# A nanobody against ribosomal RNA large subunit methyltransferase I

The surface this nanobody covers is a stretch of β-strand with neighbouring helices and loops, offering backbone hydrogen-bonding groups, acidic side chains and tyrosine rings. It belongs to ribosomal RNA large subunit methyltransferase I from Bacteroidota, possibly a single domain of that protein. All structures and effects on binding described here are computer predictions, not experimental measurements.

Target sequence: MSRYADGRSVLNCFSYTGAFSVYAFGGGALSVDSVDSSGNAIEKCERNLLLNGFNSYPHSCIKADALKYLDDMNSEYDLIILDPPAFAKHTHQKSSAVRAYRHSNRQAIRKAKPGSFLFTFSCSQVIDNSLFSGIVHSAAIEAEREVKILQQMTQGPDHPVSIFHPEGQYLKGILLYVF

Starting nanobody: QVQLQESGGGLVMTGGSLRLSCAVSGRIPDNSNIAWFRQAPGKEREFVSGMRWSDSSTYSADSVKDRFTISRDKTKNTVYLQMNSLKPEDTAVYYCAALADNVTGKSTRPKHYAYWGQGTQVTVSS

Residues are numbered sequentially along each chain, not by an antibody scheme. Each mutant is made from and compared with the template, the best design up to that point.

## CDR3 along the target strand and its flank

Q: What is the effect of arginine in place of the binder's Lys111?

A: It is predicted to improve binding. Lysine forms a salt bridge with target Glu76 and a hydrogen bond to target Tyr69. Arginine keeps both, adds a hydrogen bond to target Tyr77 and rests against target Tyr69 and Met73. Its broad, flat end probably covers this patch better. Arg111 enters the template.

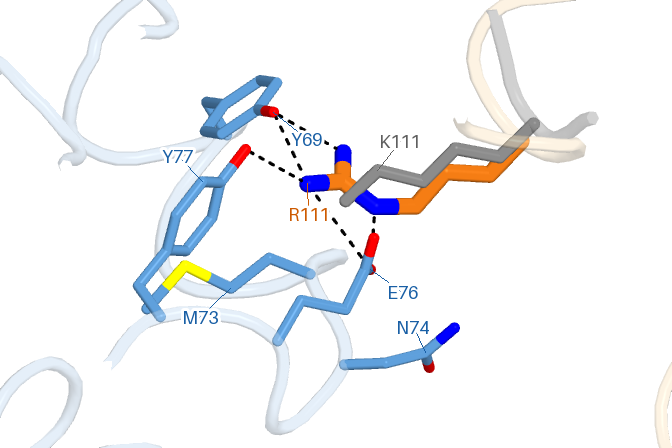
Arginine in place of Lys111 near target Tyr69, Met73, Glu76 and Tyr77, with the old side chain gray, the new one orange and target residues blue. The close-ups each come from a single predicted structure, whose polar contacts are dashed; a bond that most other predictions lack is treated as absent in the text.

Q: What about serine in place of the binder's Thr104?

A: This is predicted to be neutral, so Thr104 stays. Both residues pair backbone to backbone with target Cys61 and make the same further hydrogen bond to its main chain. Threonine's extra methyl group seems to add little.

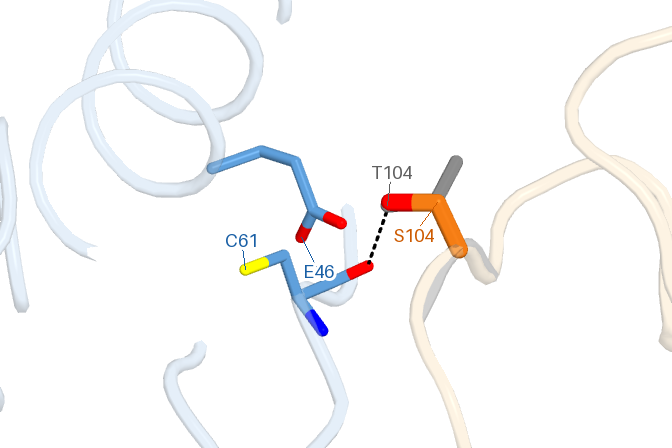
Serine in place of Thr104, beside target Glu46 and Cys61.

Q: How does asparagine in place of the binder's Ser107 fare?

A: It is expected to hurt, and is not kept. The serine's backbone hydrogen bond with target His59 gives way to a bond from asparagine to target Ser60. Binder Arg109 and His112 gain hydrogen bonds to target Ser9 and Ser60, respectively, yet these do not compensate. The larger side chain may disturb how the loop lies along the strand.

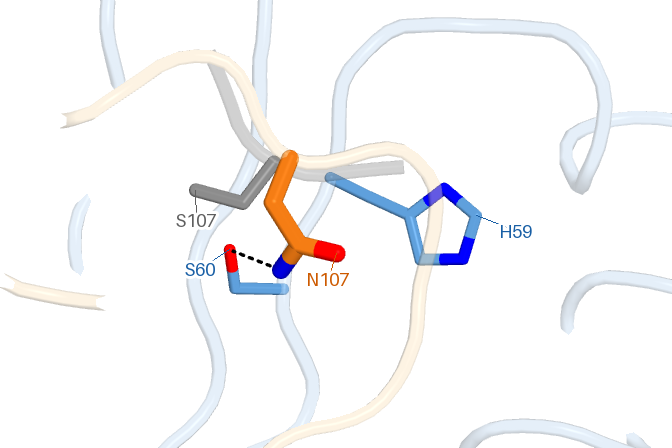
Asparagine in place of Ser107, beside target His59 and Ser60.

Q: What follows from tyrosine in place of the binder's Arg109?

A: The substitution is predicted to impair binding. Arginine forms salt bridges with target Asp33 and Glu76. Tyrosine lies against both and against target Tyr77, and bonds to the Glu76 backbone, but it is uncharged. Although binder Ser107 and His112 gain hydrogen bonds to target Ser60, this acidic spot apparently prefers a positive partner. Arg109 remains.

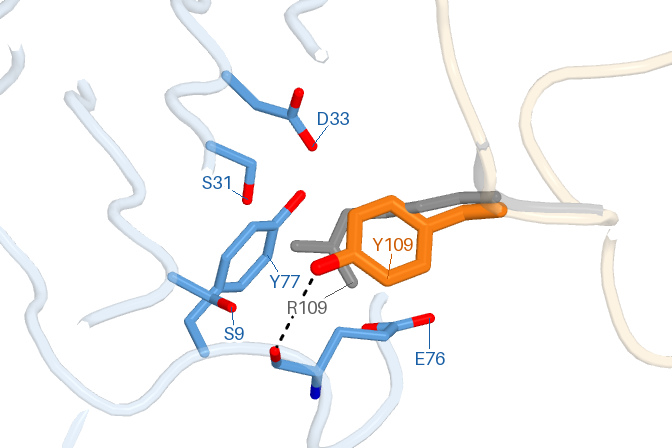
Tyrosine in place of Arg109, among target Asp33, Glu76 and Tyr77.

Q: What does leucine in place of the binder's Lys106 do?

A: It is predicted to be beneficial, and Leu106 joins the template. The backbone bond with target His59 survives, while lysine's side-chain contacts with target Ser56 and His59 disappear. Elsewhere, binder Arg52 settles against target Asn55 and binder Tyr59 against target Pro58. Leucine gains no contact itself, so the benefit may come indirectly, through a better seating of CDR2.

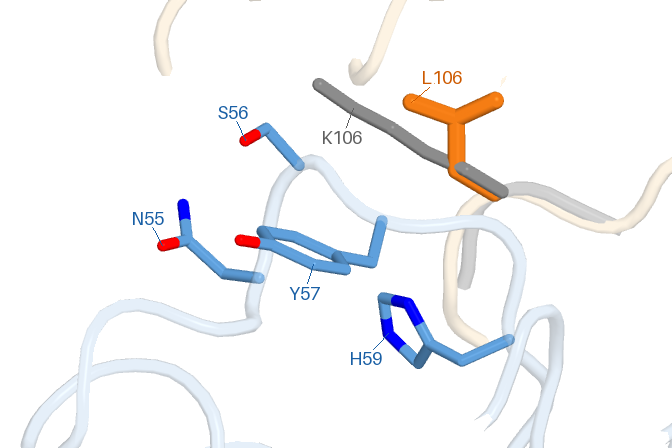
Leucine in place of Lys106, near target Asn55, Ser56 and His59.

Q: And methionine in place of the binder's Arg111?

A: Predicted binding is about unchanged, and Arg111 stays. Methionine gives up the salt bridge with target Glu76 and the hydrogen bonds to target Tyr69 and Tyr77, but lies against target Tyr69 and Met73. Binder Arg52 also loses its close fit to target Asn55. Arginine and methionine both lean on the Tyr69 ring, as lysine does not, suggesting that this contact matters more than charge alone.

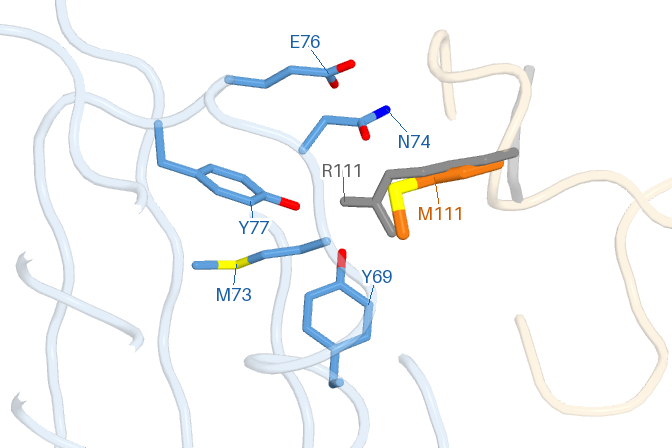
Methionine in place of Arg111, near target Tyr69, Met73 and Glu76.

## The region around target Glu46 and His59

Q: What happens with leucine in place of the binder's Gly105?

A: It is predicted to impair binding severely, and is dropped. Glycine only grazes target Glu46 and His59, and with leucine the complex can no longer be modelled reliably. There may be no room for a side chain, or the loop may need a backbone shape that glycine adopts most easily.

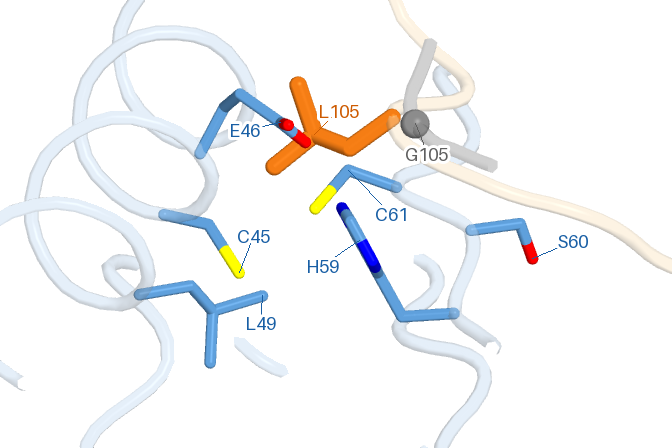
Leucine in place of Gly105, overlaid on the template's pose near target Glu46, His59 and Cys61.

Q: How does histidine in place of the binder's Gly105 compare with the template?

A: It is expected to hurt greatly, so glycine stays. Histidine touches target Asn55 and His59 and hydrogen-bonds to the latter, while binder Leu106 reaches target Pro58 and binder Arg109 bonds to the target Glu76 backbone. However, binder Ser107 loses its backbone bond with target His59, and binder Arg52 its fit against target Asn55. The new contacts probably come at the price of a displaced loop.

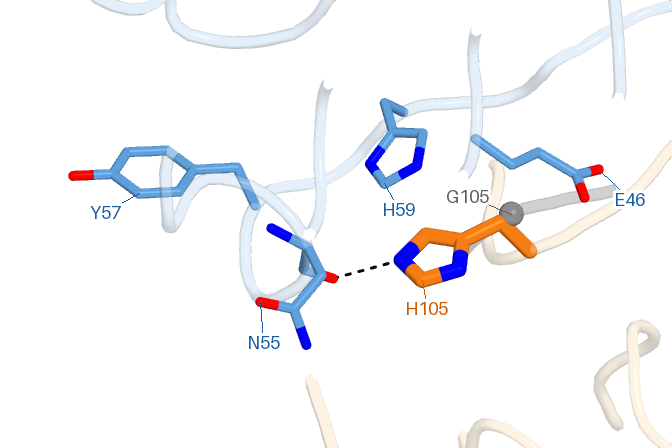
Histidine in place of Gly105, near target Glu46, Asn55 and His59.

Q: In CDR2, what is the effect of asparagine in place of the binder's Arg52?

A: The predicted effect is neutral, and Arg52 is retained. In this template, arginine lies against target Asn55 and bonds to its backbone, whereas asparagine makes no lasting contact. Those interactions seem to contribute little.

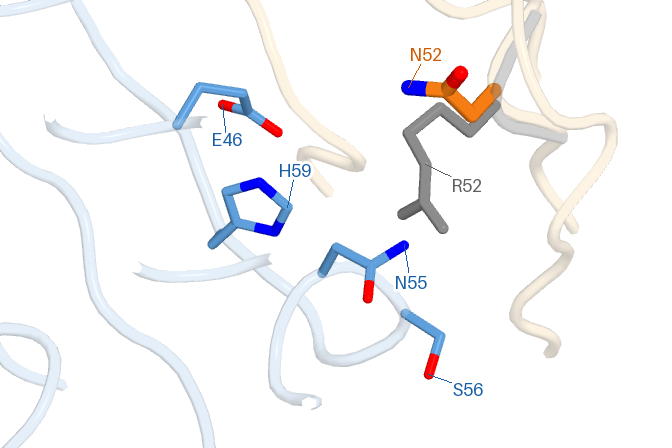
Asparagine in place of Arg52, with target Glu46, Asn55 and Ser56.

Q: What if the binder has serine in place of Gly105 together with lysine in place of Arg111?

A: The pair is predicted to be strongly deleterious, and neither is kept. No dependable pose emerges, so new contacts cannot be described. Reverting to lysine undoes an earlier gain, but the starting design does dock with Lys111. That points toward serine as the larger problem, although it is not tested alone.

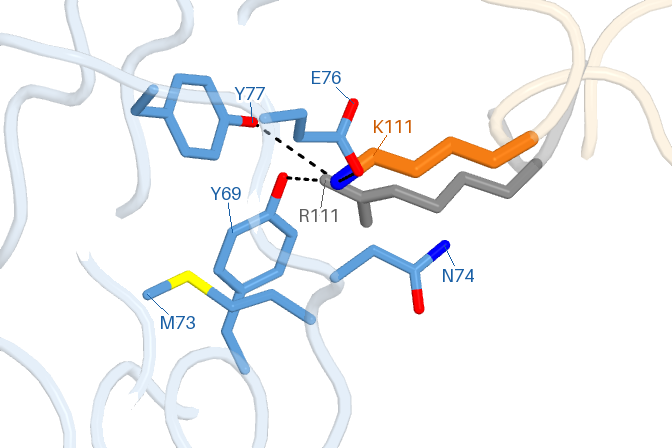
Lysine in place of Arg111, with target Tyr69, Met73, Glu76 and Tyr77.

Q: What about arginine in place of the binder's Thr104, with isoleucine in place of Leu106?

A: Together they are expected neither to help nor to hurt, and the template stands. Arginine trades threonine's hydrogen bond to target Glu46 and its extra bond to the target Cys61 main chain for a salt bridge with target Glu43. The backbone pairing of position 104 with Cys61 persists, as does that of position 106 with target His59, which may explain the tolerance.

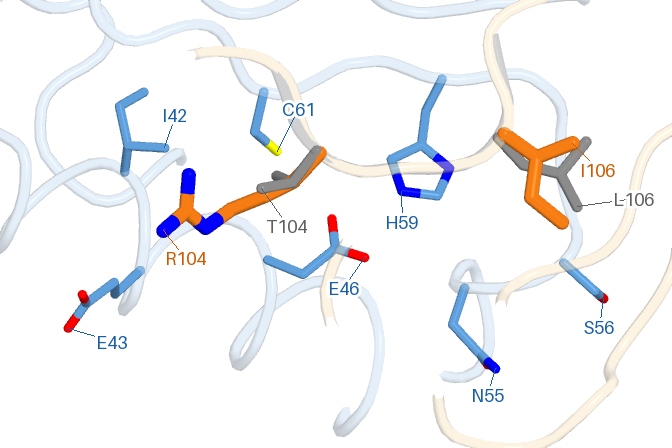
Arginine in place of Thr104 and isoleucine in place of Leu106, near target Glu43, Glu46, His59 and Cys61.

Q: How does the binder fare with leucine in place of Tyr59 and phenylalanine in place of Gly105?

A: This mutant is predicted to impair binding heavily, and is discarded. The template's Tyr59 rests on target Pro58, but the mutant cannot be placed with confidence. A bulky ring at position 105 is the likelier cause, given the earlier results there, though the two effects cannot be separated.

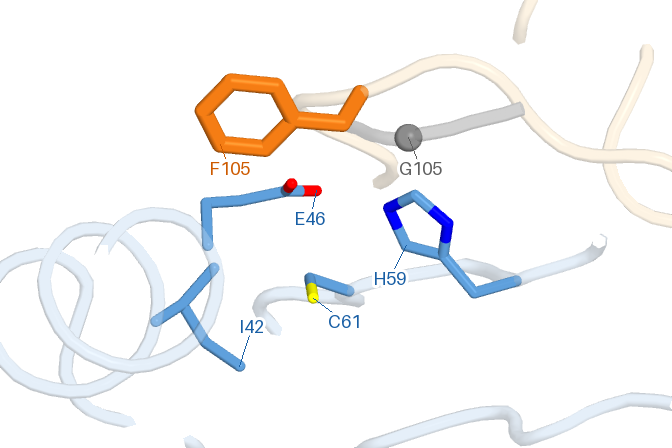
Phenylalanine in place of Gly105, with target Ile42, Glu46, His59 and Cys61.

Q: What is the result of arginine in place of the binder's Gly105?

A: It is expected to hurt badly, and Gly105 remains. Arginine could in principle pair with nearby target Glu46, but the prediction finds no credible binding arrangement. Complementary charge apparently cannot make up for lost space or backbone freedom.

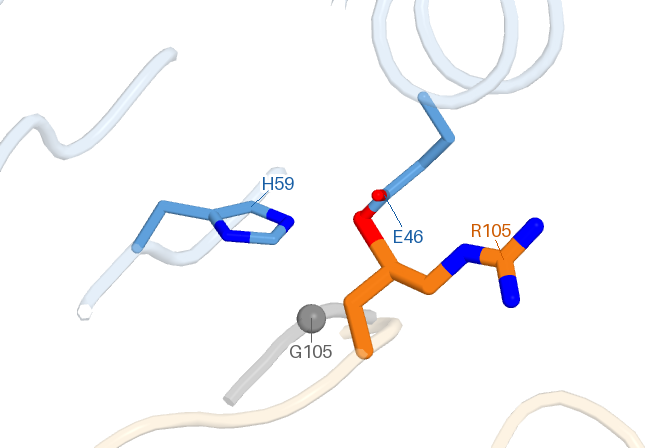
Arginine in place of Gly105, with target Glu46 and His59.

## CDR1, CDR2 and CDR3 around the edges of the site

Q: What comes of serine in place of the binder's Asn33, combined with tyrosine in place of its Asp55?

A: The combination is predicted to improve binding, and both substitutions enter the template. Position 33 has no persistent target contact before or after. At position 55, aspartate's hydrogen bond to target Asn55 is exchanged for tyrosine's contact with target Leu50, a natural hydrophobic partner for a ring.

Binder Asn31 now touches target Glu46, and binder Ser57 bonds to target Asn55 and lies against target Ser56, while binder Arg52 loses its close fit to Asn55. The tyrosine offers a plausible explanation, but neither substitution is tested separately.

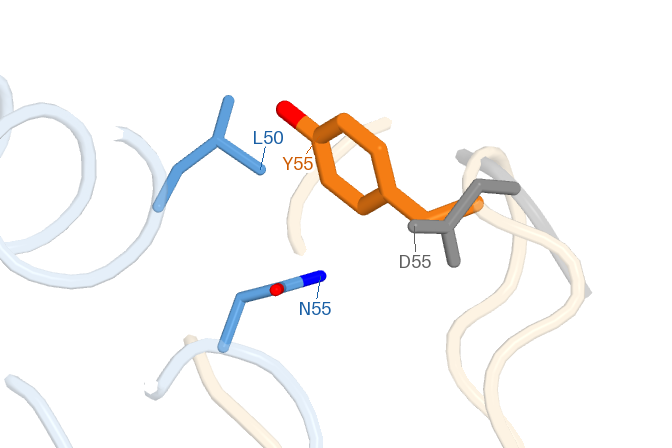
Tyrosine in place of the binder's Asp55, near target Leu50 and Asn55.

Q: What does alanine in place of the binder's Pro110 do?

A: It is predicted to be neutral, so proline stays. Neither residue holds a contact with the target, and the loop does not appear to depend on proline's rigidity.

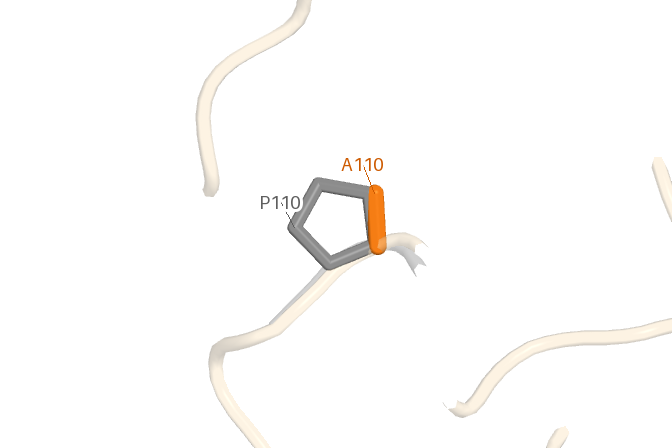
Alanine in place of Pro110, with no target residue close enough to be drawn.

Q: What about aspartate in place of the binder's Asn31, plus tryptophan in place of its Tyr59?

A: Predicted binding stays much the same, and neither is adopted. Position 31 still touches target Glu46, and position 59 still covers target Pro58. Binder Ser57 loses its hydrogen bond to target Asn55, and binder Ser107 its backbone bond with target His59. The contacts do not reveal why these losses are tolerated.

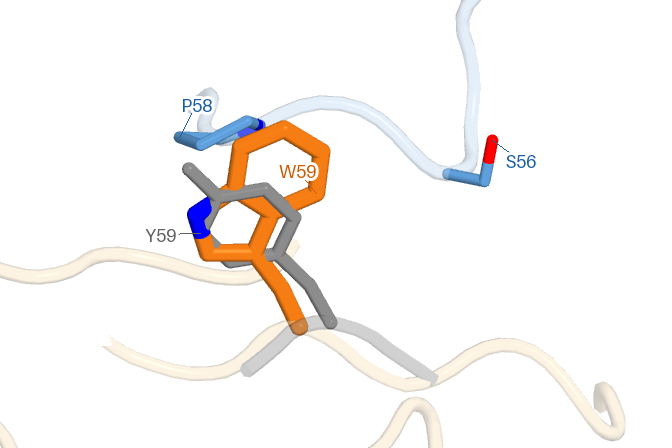
Tryptophan in place of the binder's Tyr59, beside target Ser56 and Pro58.

Q: What is the effect of tyrosine in place of the binder's Leu106, with threonine in place of Ser107?

A: They are predicted to be highly deleterious, and are not kept. Tyrosine preserves the backbone bond with target His59, and also touches target Ser56 and bonds to its backbone. Threonine rests against target Ser60 but lacks serine's bond with His59. Binder Asn31, Tyr55 and Ser57 lose their respective contacts with target Glu46, Leu50 and Asn55. The added bulk may push CDR1 and CDR2 away, though either substitution could be responsible.

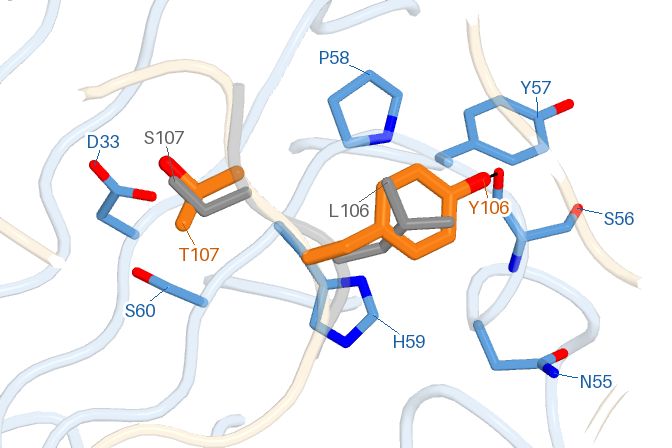
Tyrosine in place of Leu106 and threonine in place of Ser107, near target Ser56, His59 and Ser60.

## What this target wants from a binder

The best design overall carries Ser33, Tyr55, Leu106 and Arg111. Its interface is modelled with confidence, and it is predicted to bind far better than the starting nanobody.

Final nanobody: QVQLQESGGGLVMTGGSLRLSCAVSGRIPDNSSIAWFRQAPGKEREFVSGMRWSYSSTYSADSVKDRFTISRDKTKNTVYLQMNSLKPEDTAVYYCAALADNVTGLSTRPRHYAYWGQGTQVTVSS

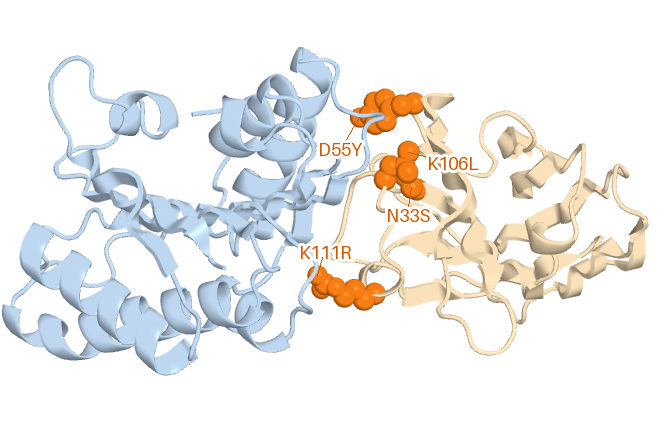
The final complex, with the target pale blue, the binder pale orange and side chains that differ from the start as orange spheres.

The predictions favor a CDR3 that runs along the target strand, with binder Asn102, Thr104, Leu106 and Ser107 pairing through their backbones with target Lys63, Cys61 and His59. Binder Val103 and His112 cover target Ile62. Within this stretch, they favor glycine at 105, serine over asparagine at 107 and leucine over lysine at 106, while 104 tolerates some variety.

On the flank, they favor arginine at binder position 109, facing target Asp33 and Glu76, and a side chain at 111 that lies against target Tyr69, whether arginine or methionine. In CDR2, they favor Tyr55 against target Leu50, tested only alongside Ser33, and accept tyrosine or tryptophan at 59 over target Pro58. Binder positions 52 and 110 appear less demanding.

The changes to avoid, according to the predictions, are replacing the binder's Gly105, removing the charge at 109 and enlarging 106 and 107 together. New contacts seem to be worth little when they disturb the way CDR3 sits on the strand.